A binder for this site on the CdiI immunity protein domain-containing protein from the Vibrio harveyi group faced a mixed chemical problem. The surface was largely loops, with exposed aromatic rings lying among acidic and basic side chains, so burying a nonpolar patch risked stranding a charge nearby.

Target sequence: MTLKHPYSEVDFNVTAAFCLGGFNIYDREESLGEYLDQFDPNDYEQLSILLDERLFESRMKNGYLPEHKKVIMNVLKEALIDEDYDFEAILQDDDDHYFCLPWDWIIENPRGFFEFVYLKMYEKWAELIVADGLTVTKPEEISSIANN

Starting binder, a 94-residue minibinder: RRLRKRRRDGSSSIARIKIEQRSDGSIDADIELITPSGVERQRAFSEAELYRIVIEHAASGADIELLSNSPKLADELKDVVQDVFGGRRVLVEA

Folding the sequences together gives this model.
């Protein structure tokens, strides 16, 4: 598969951490970081507001197609069905890759956080993906798969 | 206070991008790709063209330096750089 980033010939390679990009405060600690620190990421009503702003509105301006959205959801799904996937690890600061979440954020349930992200992706993107002739996994099927 | 790690100086190139966004939303960007062998220059007049150039230089390993009269556009371009690396690498100056 040679899906490319919008506007370019660069391969579109993403991980389960894709959704965190909008929350990365490295080099924007006093602007984005101070803003995000006003929110509690464990309150999913507040997290939903931030996801709308930082993932579904801001990041999607880059020209992502339904095929990109499917790939983003699929890599997250594959992580969620893997009972051994370490979601806490991808939340940690990574100075070698210029990554850190807001300083006051303590995510109490890492796996649950990413499950909620998948639910929101499904809510926002599923109809668009299906309308483009692609398939998408329902959130309920992920929970069932993990339990099997 | 976290220690901020400076960009690794293993990169052989820097993409210096100077962006002017006008009140009508139009863009005029000057891009200099600075390498050990010299400077290559590009211009961009649209968001799509600018995004393409940023994505391509980031993917080739260039450090991205932004100077923009639009803080919002600079912030959006920081997100574009991160998207190239799956949300892991950003070094952007506005």
């Amino acid at each position: 598969m040679t899906l490319k980033h919008p506007y370019s010939e660069v391969d579109f390679n993403v991980t389960a951490a894709f959704c965190l990009g909008g929350f990365n405060i490295y080099d924007r600690e006093e602007s984005l970081g101070e803003y995000l620190d006003q929110f509690d990421p464990n309150d999913y009503e507040q997290l939903s507001i931030l996801l709308d702003e930082r993932l579904f509105e801001s990041r999607m301006k880059n020209g992502y197609l339904p095929e990109h959205k499917k790939v983003i959801m699929n890599v997250l799904k594959e992580a969620l069905i893997d009972e051994d996937y370490d979601f806490e690890a991808i939340l940690q600061d990574d100075d070698d890759h210029y990554f850190c979440l807001p300083w006051d954020w303590i995510i109490e349930n890492p796996r649950g956080f990413f499950e909620f992200v998948y639910l929101k992706m499904y809510e926002k993107w599923a109809e668009l993906i299906v309308a483009d002739g692609l398939t998408v996994t329902k959130p309920e099927e992920i929970s069932s798969i993990a339990n099997n | 206070r976290r220690l901020r790690k400076r960009r690794r100086d293993g990169s052989s190139s820097i993409a210096r991008i100077k962006i002017e966004q006008r009140s009508d939303g139009s863009i005029d960007a000057d891009i200099e790709l600075i390498t050990p062998s010299g400077v290559e220059r590009q211009r961009a007049f649209s968001e799509a063209e600018l995004y393409r150039i940023v994505i391509e230089h980031a993917a080739s390993g260039a450090d991205i330096e932004l100077l923009s009269n639009s803080p919002k556009l600079a912030d959006e371009l920081k997100d574009v750089v991160q998207d190239v690396f799956g949300g892991r690498r950003v070094l952007v100056e506005a």

Nothing here was made or assayed; all structures and binding effects are predictions. Each round mutated the template, meaning the best design so far. Mutated residues are the binder's, and the partners they touch are the target's.

## Round 1

R7L, E76Q and L91T replaced Arg7, which lay against Tyr98; Glu76, salt-bridged to Lys61; and Leu91, which grazed Asp27. Computed binding was essentially unaltered. Leu7 moved onto Asp96, Gln76 lost the bridge and Thr91 had no steady partner, suggesting that the old contacts mattered little in this pose.

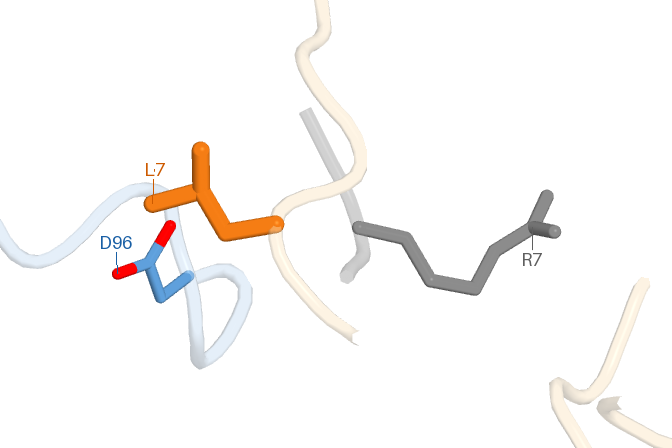
R7L near target Asp96, with the old side chain gray, the new one orange and target residues blue. Only one of the repeated predictions is pictured each time, with dashes for its possible hydrogen bonds; some don't hold up in repeat predictions, and the text doesn't count them.

## Round 2

A59D and Q82S changed Ala59, which rested on Val10, and Gln82, which packed against and hydrogen-bonded to Gly21 and Asn24. The pair helped predicted binding and became the template. Asp59 stayed on Val10, while Ser82 kept the Gly21 packing and Asn24 bond. The binder shifted, bringing its Phe85 onto target His97 and Tyr98. The shorter serine may have allowed this, but neither mutation was tried alone.

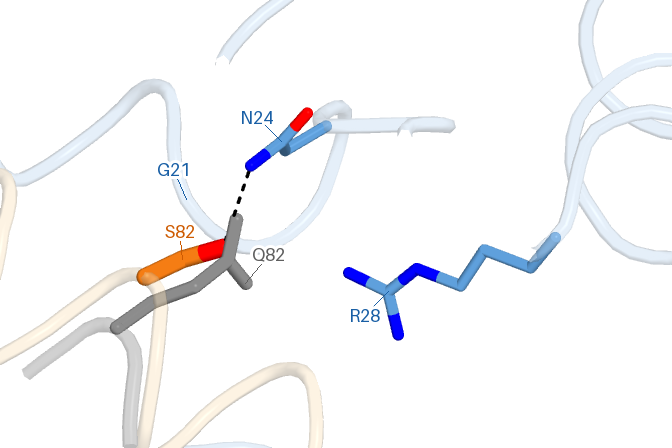
Q82S with target Gly21, Asn24 and Arg28.

## Round 3

R4W, I55V and R88H altered Arg4, which bridged to Asp93 and lay on Glu29, Cys100 and Trp103; Ile55, on His5, Ser8 and Val10; and Arg88, at the fringe. The variant was predicted to engage the target about as strongly as the template did. In a shifted pose, Trp4 met Asp27 and Tyr98, Val55 retained His5 and Val10, and the His88 backbone bonded to His97. Gains and losses apparently balanced.

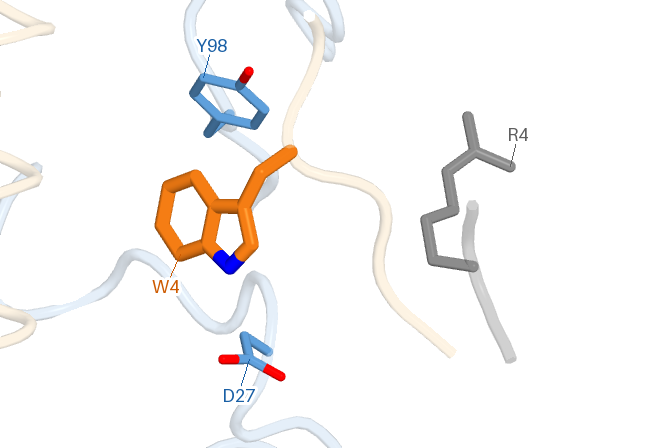
R4W with target Asp27 and Tyr98.

## Round 4

K5F and G86Y put rings in place of Lys5 and Gly86, which only brushed Tyr26 and Thr15, respectively. Carrying them, the binder was predicted to be weaker than the template. Phe5 reached Tyr98 and Tyr86 reached Phe99, but the binder's Ser82 left Gly21 and its Asp63 left Tyr98. The new aromatic packing may have displaced more useful contacts.

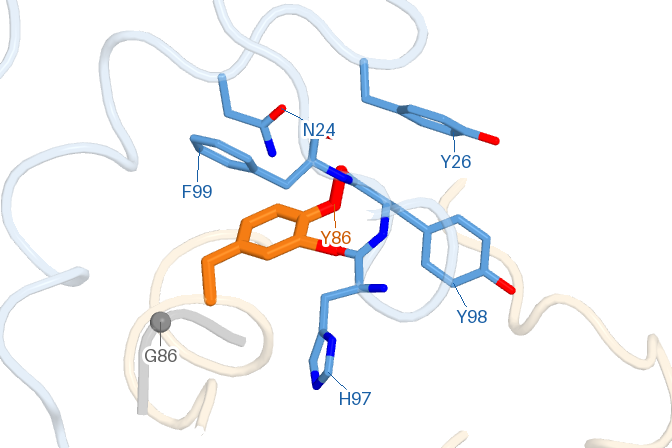
G86Y with target His97, Tyr98 and Phe99.

## Round 5

R2Y, D83K and F85V replaced Arg2, on Trp103; Asp83, which bridged to Arg59, bonded to Tyr64 and lay against Phe18; and Phe85, on His97 and Tyr98. With these, the modelled complex seemed far more loosely bound, and the binder could not be placed reliably. Putting lysine beside the target's Arg59 plausibly turned attraction into repulsion, although losing the phenylalanine ring could also have contributed.

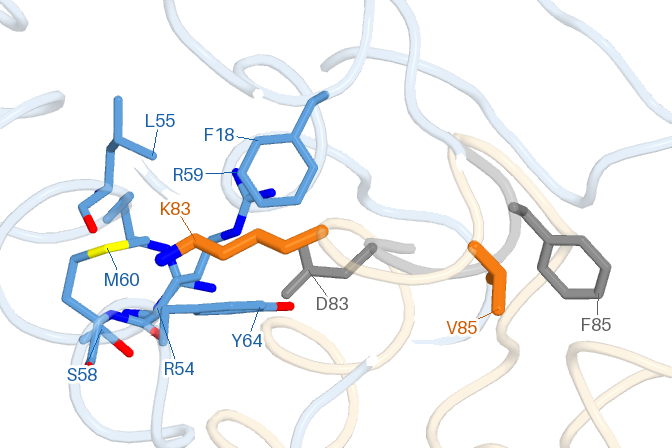
D83K and F85V laid onto the template's pose, with target Phe18, Arg59 and Tyr64.

## Round 6

E56L and L91F changed Glu56, which skimmed Val10, and Leu91, which leaned on Tyr85. Computed binding to the target was weaker. Leu56 still only skimmed Val10, and Phe91 switched to Tyr98. These contacts did not clearly explain the loss.

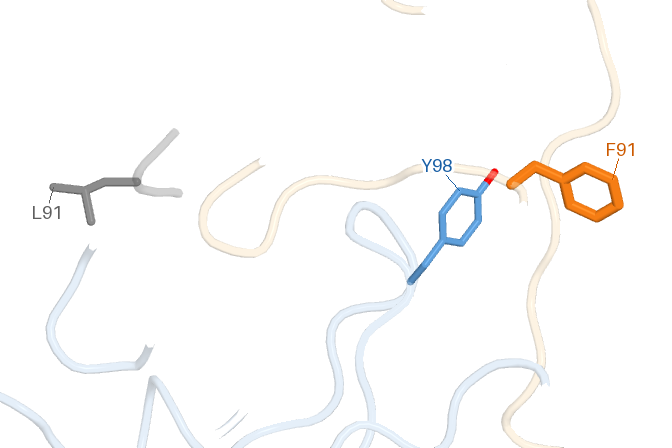
L91F with target Tyr98.

## Round 7

K5L and D79E altered Lys5, marginally near Tyr26, and Asp79, which bridged to Arg28 and Arg54 and lay against Arg59. The pair badly hurt predicted binding, leaving no trustworthy pose. Glutamate kept the charge, so its extra methylene may have misplaced the carboxylate among the arginines. However, Lys5 had also been replaced in round 4's weaker variant.

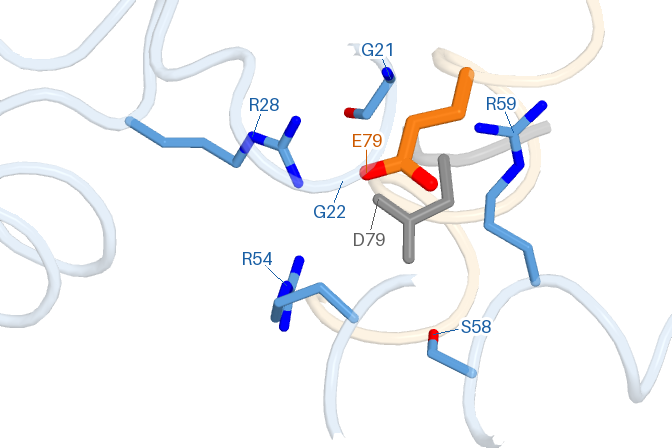
D79E with target Arg28, Arg54 and Arg59.

## Round 8

L3K and R4E changed Leu3, at the edge of the interface, and Arg4, which bridged to Asp93 and covered Cys100 and Trp103. The variant engaged the target about as strongly as the template did, according to the prediction. Glu4 withdrew and Lys3 took over those partners, so moving the positive charge one position probably compensated.

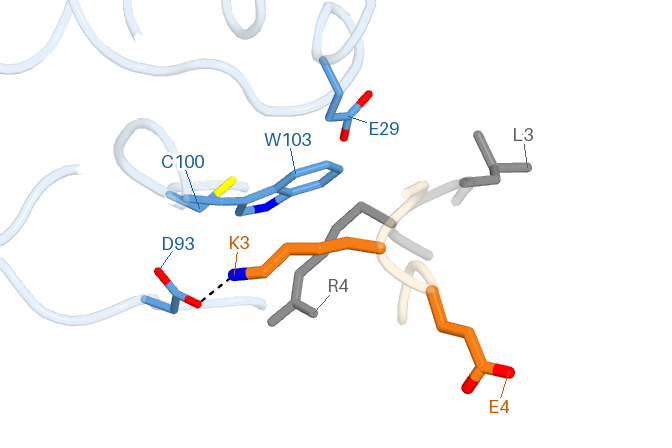
R4E and L3K with target Glu29, Asp93, Cys100 and Trp103.

## Round 9

D63I and K78A removed Asp63, which touched Tyr98 near the like-charged Asp27, and Lys78, which lay along Asp27 and Arg28. Carrying both, the binder was expected to be much weaker than the template, and its placement became uncertain. Any relief of charge repulsion was apparently outweighed, perhaps by losing the lysine's long packing surface.

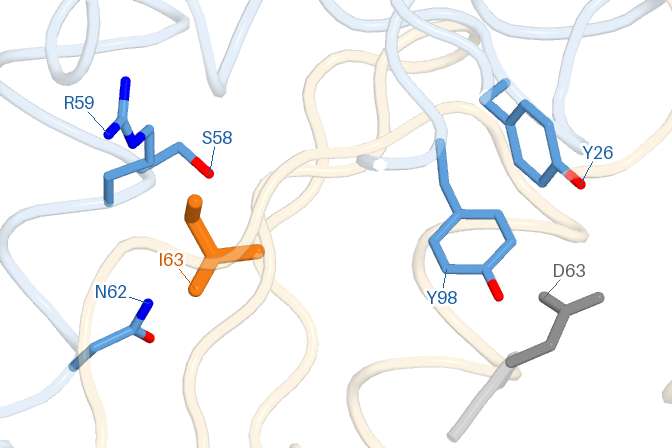
D63I laid onto the template's pose, with target Tyr26 and Tyr98.

## Round 10

R1M and Y51M replaced Arg1, on Trp103, and Tyr51, on Tyr7 and Asn62. With them, the modelled complex seemed about as tightly bound. Met1 lost steady contact, while Met51 kept the tyrosine's partners, suggesting that nonpolar bulk sufficed there in this pose.

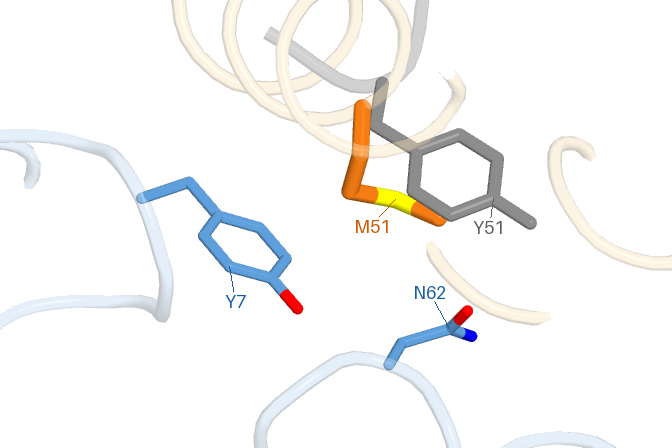
Y51M with target Tyr7 and Asn62.

## Round 11

D63Q and F85W changed Asp63, near Asp27 and against Tyr98, and Phe85, on His97 and Tyr98. Computed binding was far weaker, with no dependable pose. Both positions had now featured in repeated large losses, hinting at a need for these particular side chains, though neither was varied alone.

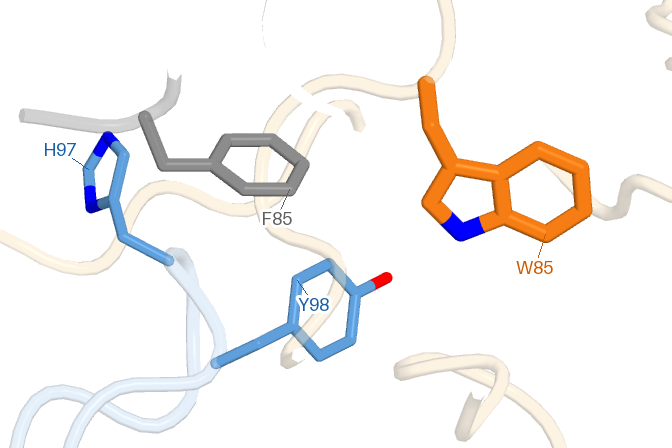
F85W laid onto the template's pose, with target His97 and Tyr98.

## Round 12

R52K, K72E and R88I replaced Arg52, on Tyr7 and Ser8; Lys72, without a steady partner; and Arg88, which grazed Val10, Asn13 and His97. Together they helped predicted binding and were carried forward. Lys52 kept Tyr7, while Glu72 lightly touched Arg59 and Ile88 brushed His97 and Tyr98. The binder shifted, and its Tyr51 gained a hydrogen bond to His5 and packing on His5 and Pro6. That seating, or an acid nearer the target's Arg59, may explain the gain.

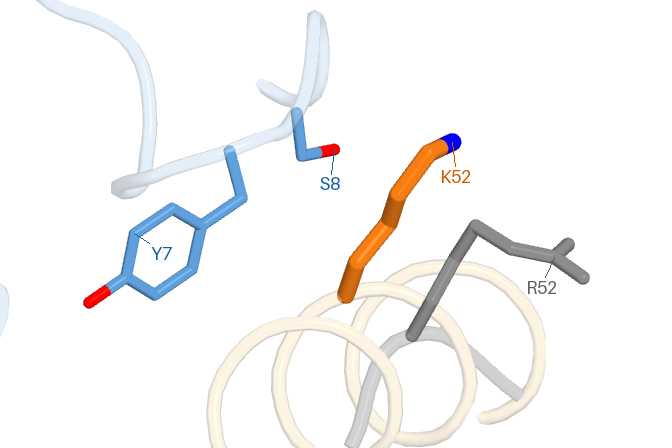
R52K with target Tyr7 and Ser8.

## Round 13

D75W, R89I and L91H changed Asp75, bridged to Arg28; Arg89, on Tyr98; and Leu91, on Asp27. The variant was predicted to engage the target much less strongly than the template did. The pose moved, Trp75 lay against Arg28, and Ile89 and His91 made only glancing contacts. Packing on the arginine probably could not replace the salt bridge and loop contacts.

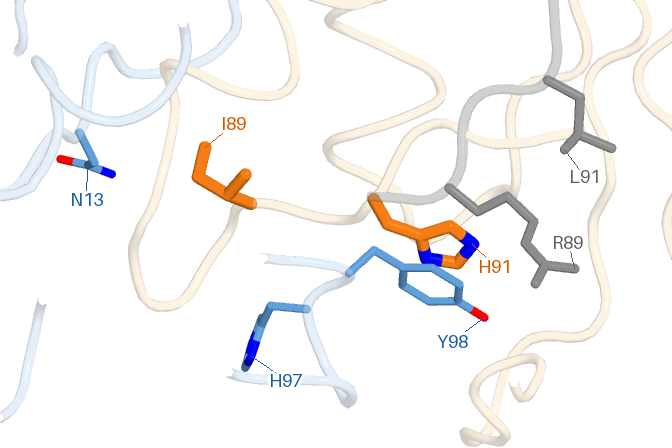
R89I and L91H with target Asn13, His97 and Tyr98.

## Round 14

R2E, A48M and E56N altered Arg2, which had no steady partner; Ala48, on Tyr7; and Glu56, bonded to Ser8. Carrying these, the binder was predicted to be far weaker. Each position kept its contacts or lack of them, but the pose shifted and the binder's Tyr51 lost Tyr64 and its packing on His5. The bulkier Met48 may have pushed the first helix out of place.

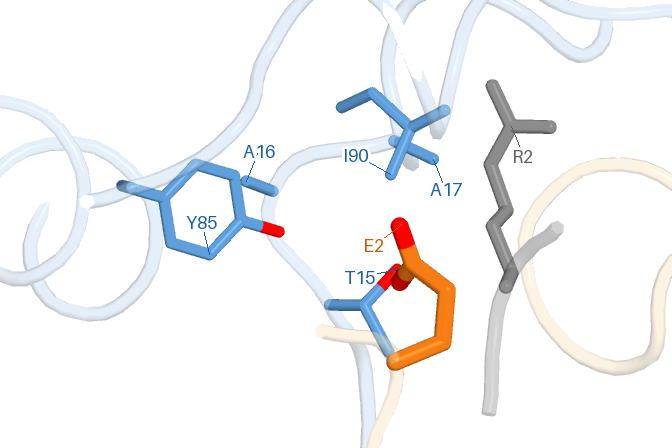
R2E with target Thr15, Ala16, Ala17, Tyr85 and Ile90.

## Round 15

E47F and R89M replaced Glu47, which bridged to Arg59 and touched Met60, and Arg89, on Tyr98. With both, the modelled complex seemed much more loosely bound. In the shifted pose, Phe47 lay on Asn62, Met89 only grazed Asp27, and the binder's Tyr51 lost its packing on Tyr64. Giving up both the ion pair and arginine's contact with the aromatic ring was the likely cost.

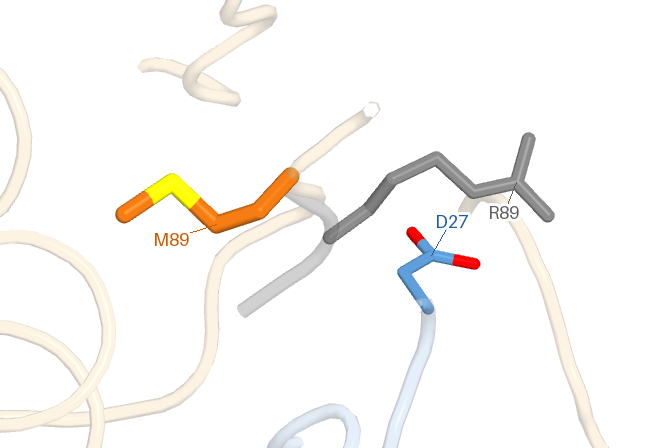
R89M with target Asp27.

## Round 16

Q21L and V92I changed two strand residues: Gln21, just within reach of Arg59, and Val92, which had no steady partner. Computed binding was tighter, and the variant became the template. Neither position gained contacts, but the binder's Glu76 bonded to the Arg59 backbone and its Val80 packed on Met60. The effect was presumably indirect, perhaps through the binder's internal packing.

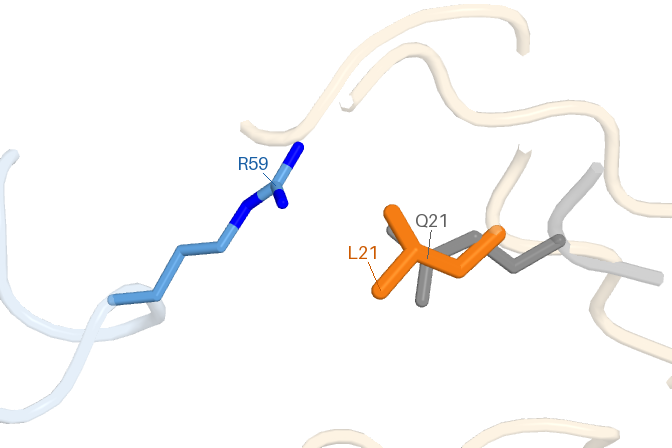
Q21L with target Arg59.

## Round 17

E76F and L77F replaced Glu76, which lay along Ser58, Arg59 and Met60 and bonded to the Arg59 backbone, and Leu77, on Met60. The pair severely hurt predicted binding. Phe76 moved to Asn62, Phe77 lost steady contact, and the shifted binder lost its Glu47 bridge to Arg59. The rings probably fitted this loop poorly and could not supply the hydrogen bond.

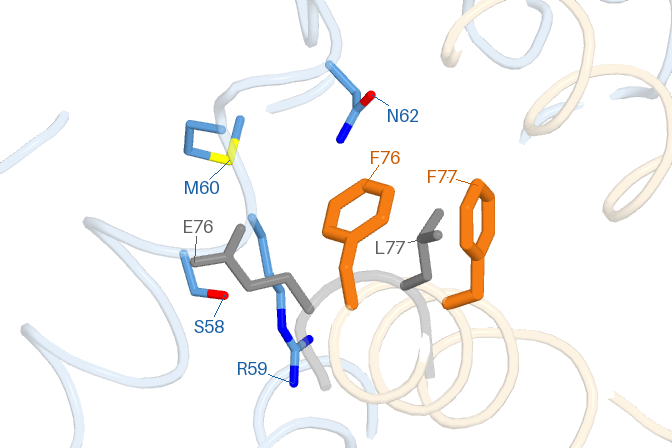
E76F and L77F with target Ser58, Arg59, Met60 and Asn62.

## Round 18

S82A and R89L changed Ser82, against Gly21 and bonded to Asn24, and Arg89, which now bridged to Asp27 as well as covering Tyr98. The variant was predicted to engage the target far less strongly than the template did. Ala82 and Leu89 kept only faint contacts, probably because the hydroxyl and positive charge had secured them.

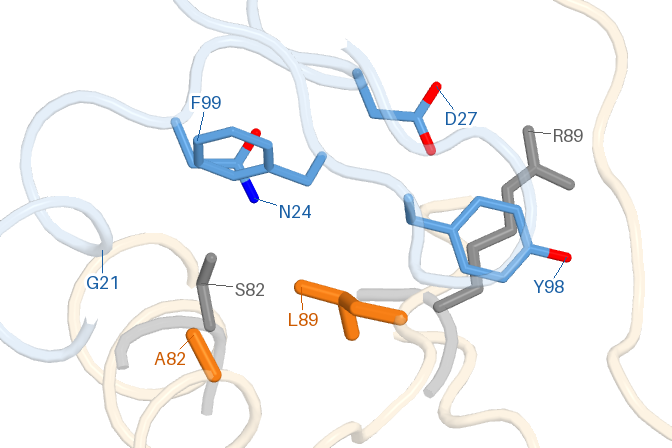
R89L and S82A with target Gly21, Asn24, Asp27 and Tyr98.

## What the predictions favored

The best design came from round 16 and carried Q21L, R52K, A59D, K72E, Q82S, R88I and V92I. Its predicted binding was far better than the starting binder's, with a confidently modelled interface.

Final binder: RRLRKRRRDGSSSIARIKIELRSDGSIDADIELITPSGVERQRAFSEAELYKIVIEHADSGADIELLSNSPELADELKDVVSDVFGGIRVLIEA

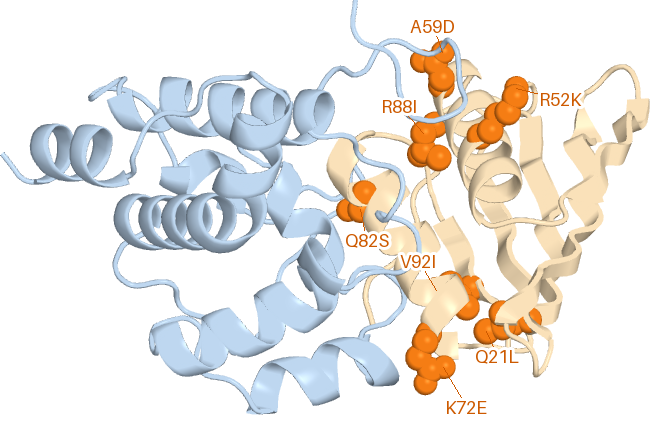
The final complex, with the target pale blue, the binder pale orange and side chains that differ from the start as orange spheres.

The predictions favored acids facing the target's basic residues: binder Asp75 and Asp79 at Arg28, Asp79 also at Arg54, Glu47 and Glu76 at Arg59, and Asp83 at Lys61. Nonpolar contact came from binder Leu73, Leu77 and Val80 on Met60, Val84 on His5 and Phe18, and Ala48, Tyr51 and Ile55 on the target's loop from His5 to Val10. Binder Ser82 offered Asn24 a small hydrogen-bonding group, while Arg89 suited both Asp27 and Tyr98.

Binder positions 1, 3, 4 and 7 appeared tolerant. The predictions argued against nonpolar replacements for the binder's Arg89, large rings at its positions 47 and 75 to 77, lengthening Asp79, reversing the charge of Asp83, and disturbing Lys5, Glu56, Asp63 or Phe85. Because mutations always came in groups, each of these preferences remains an inference.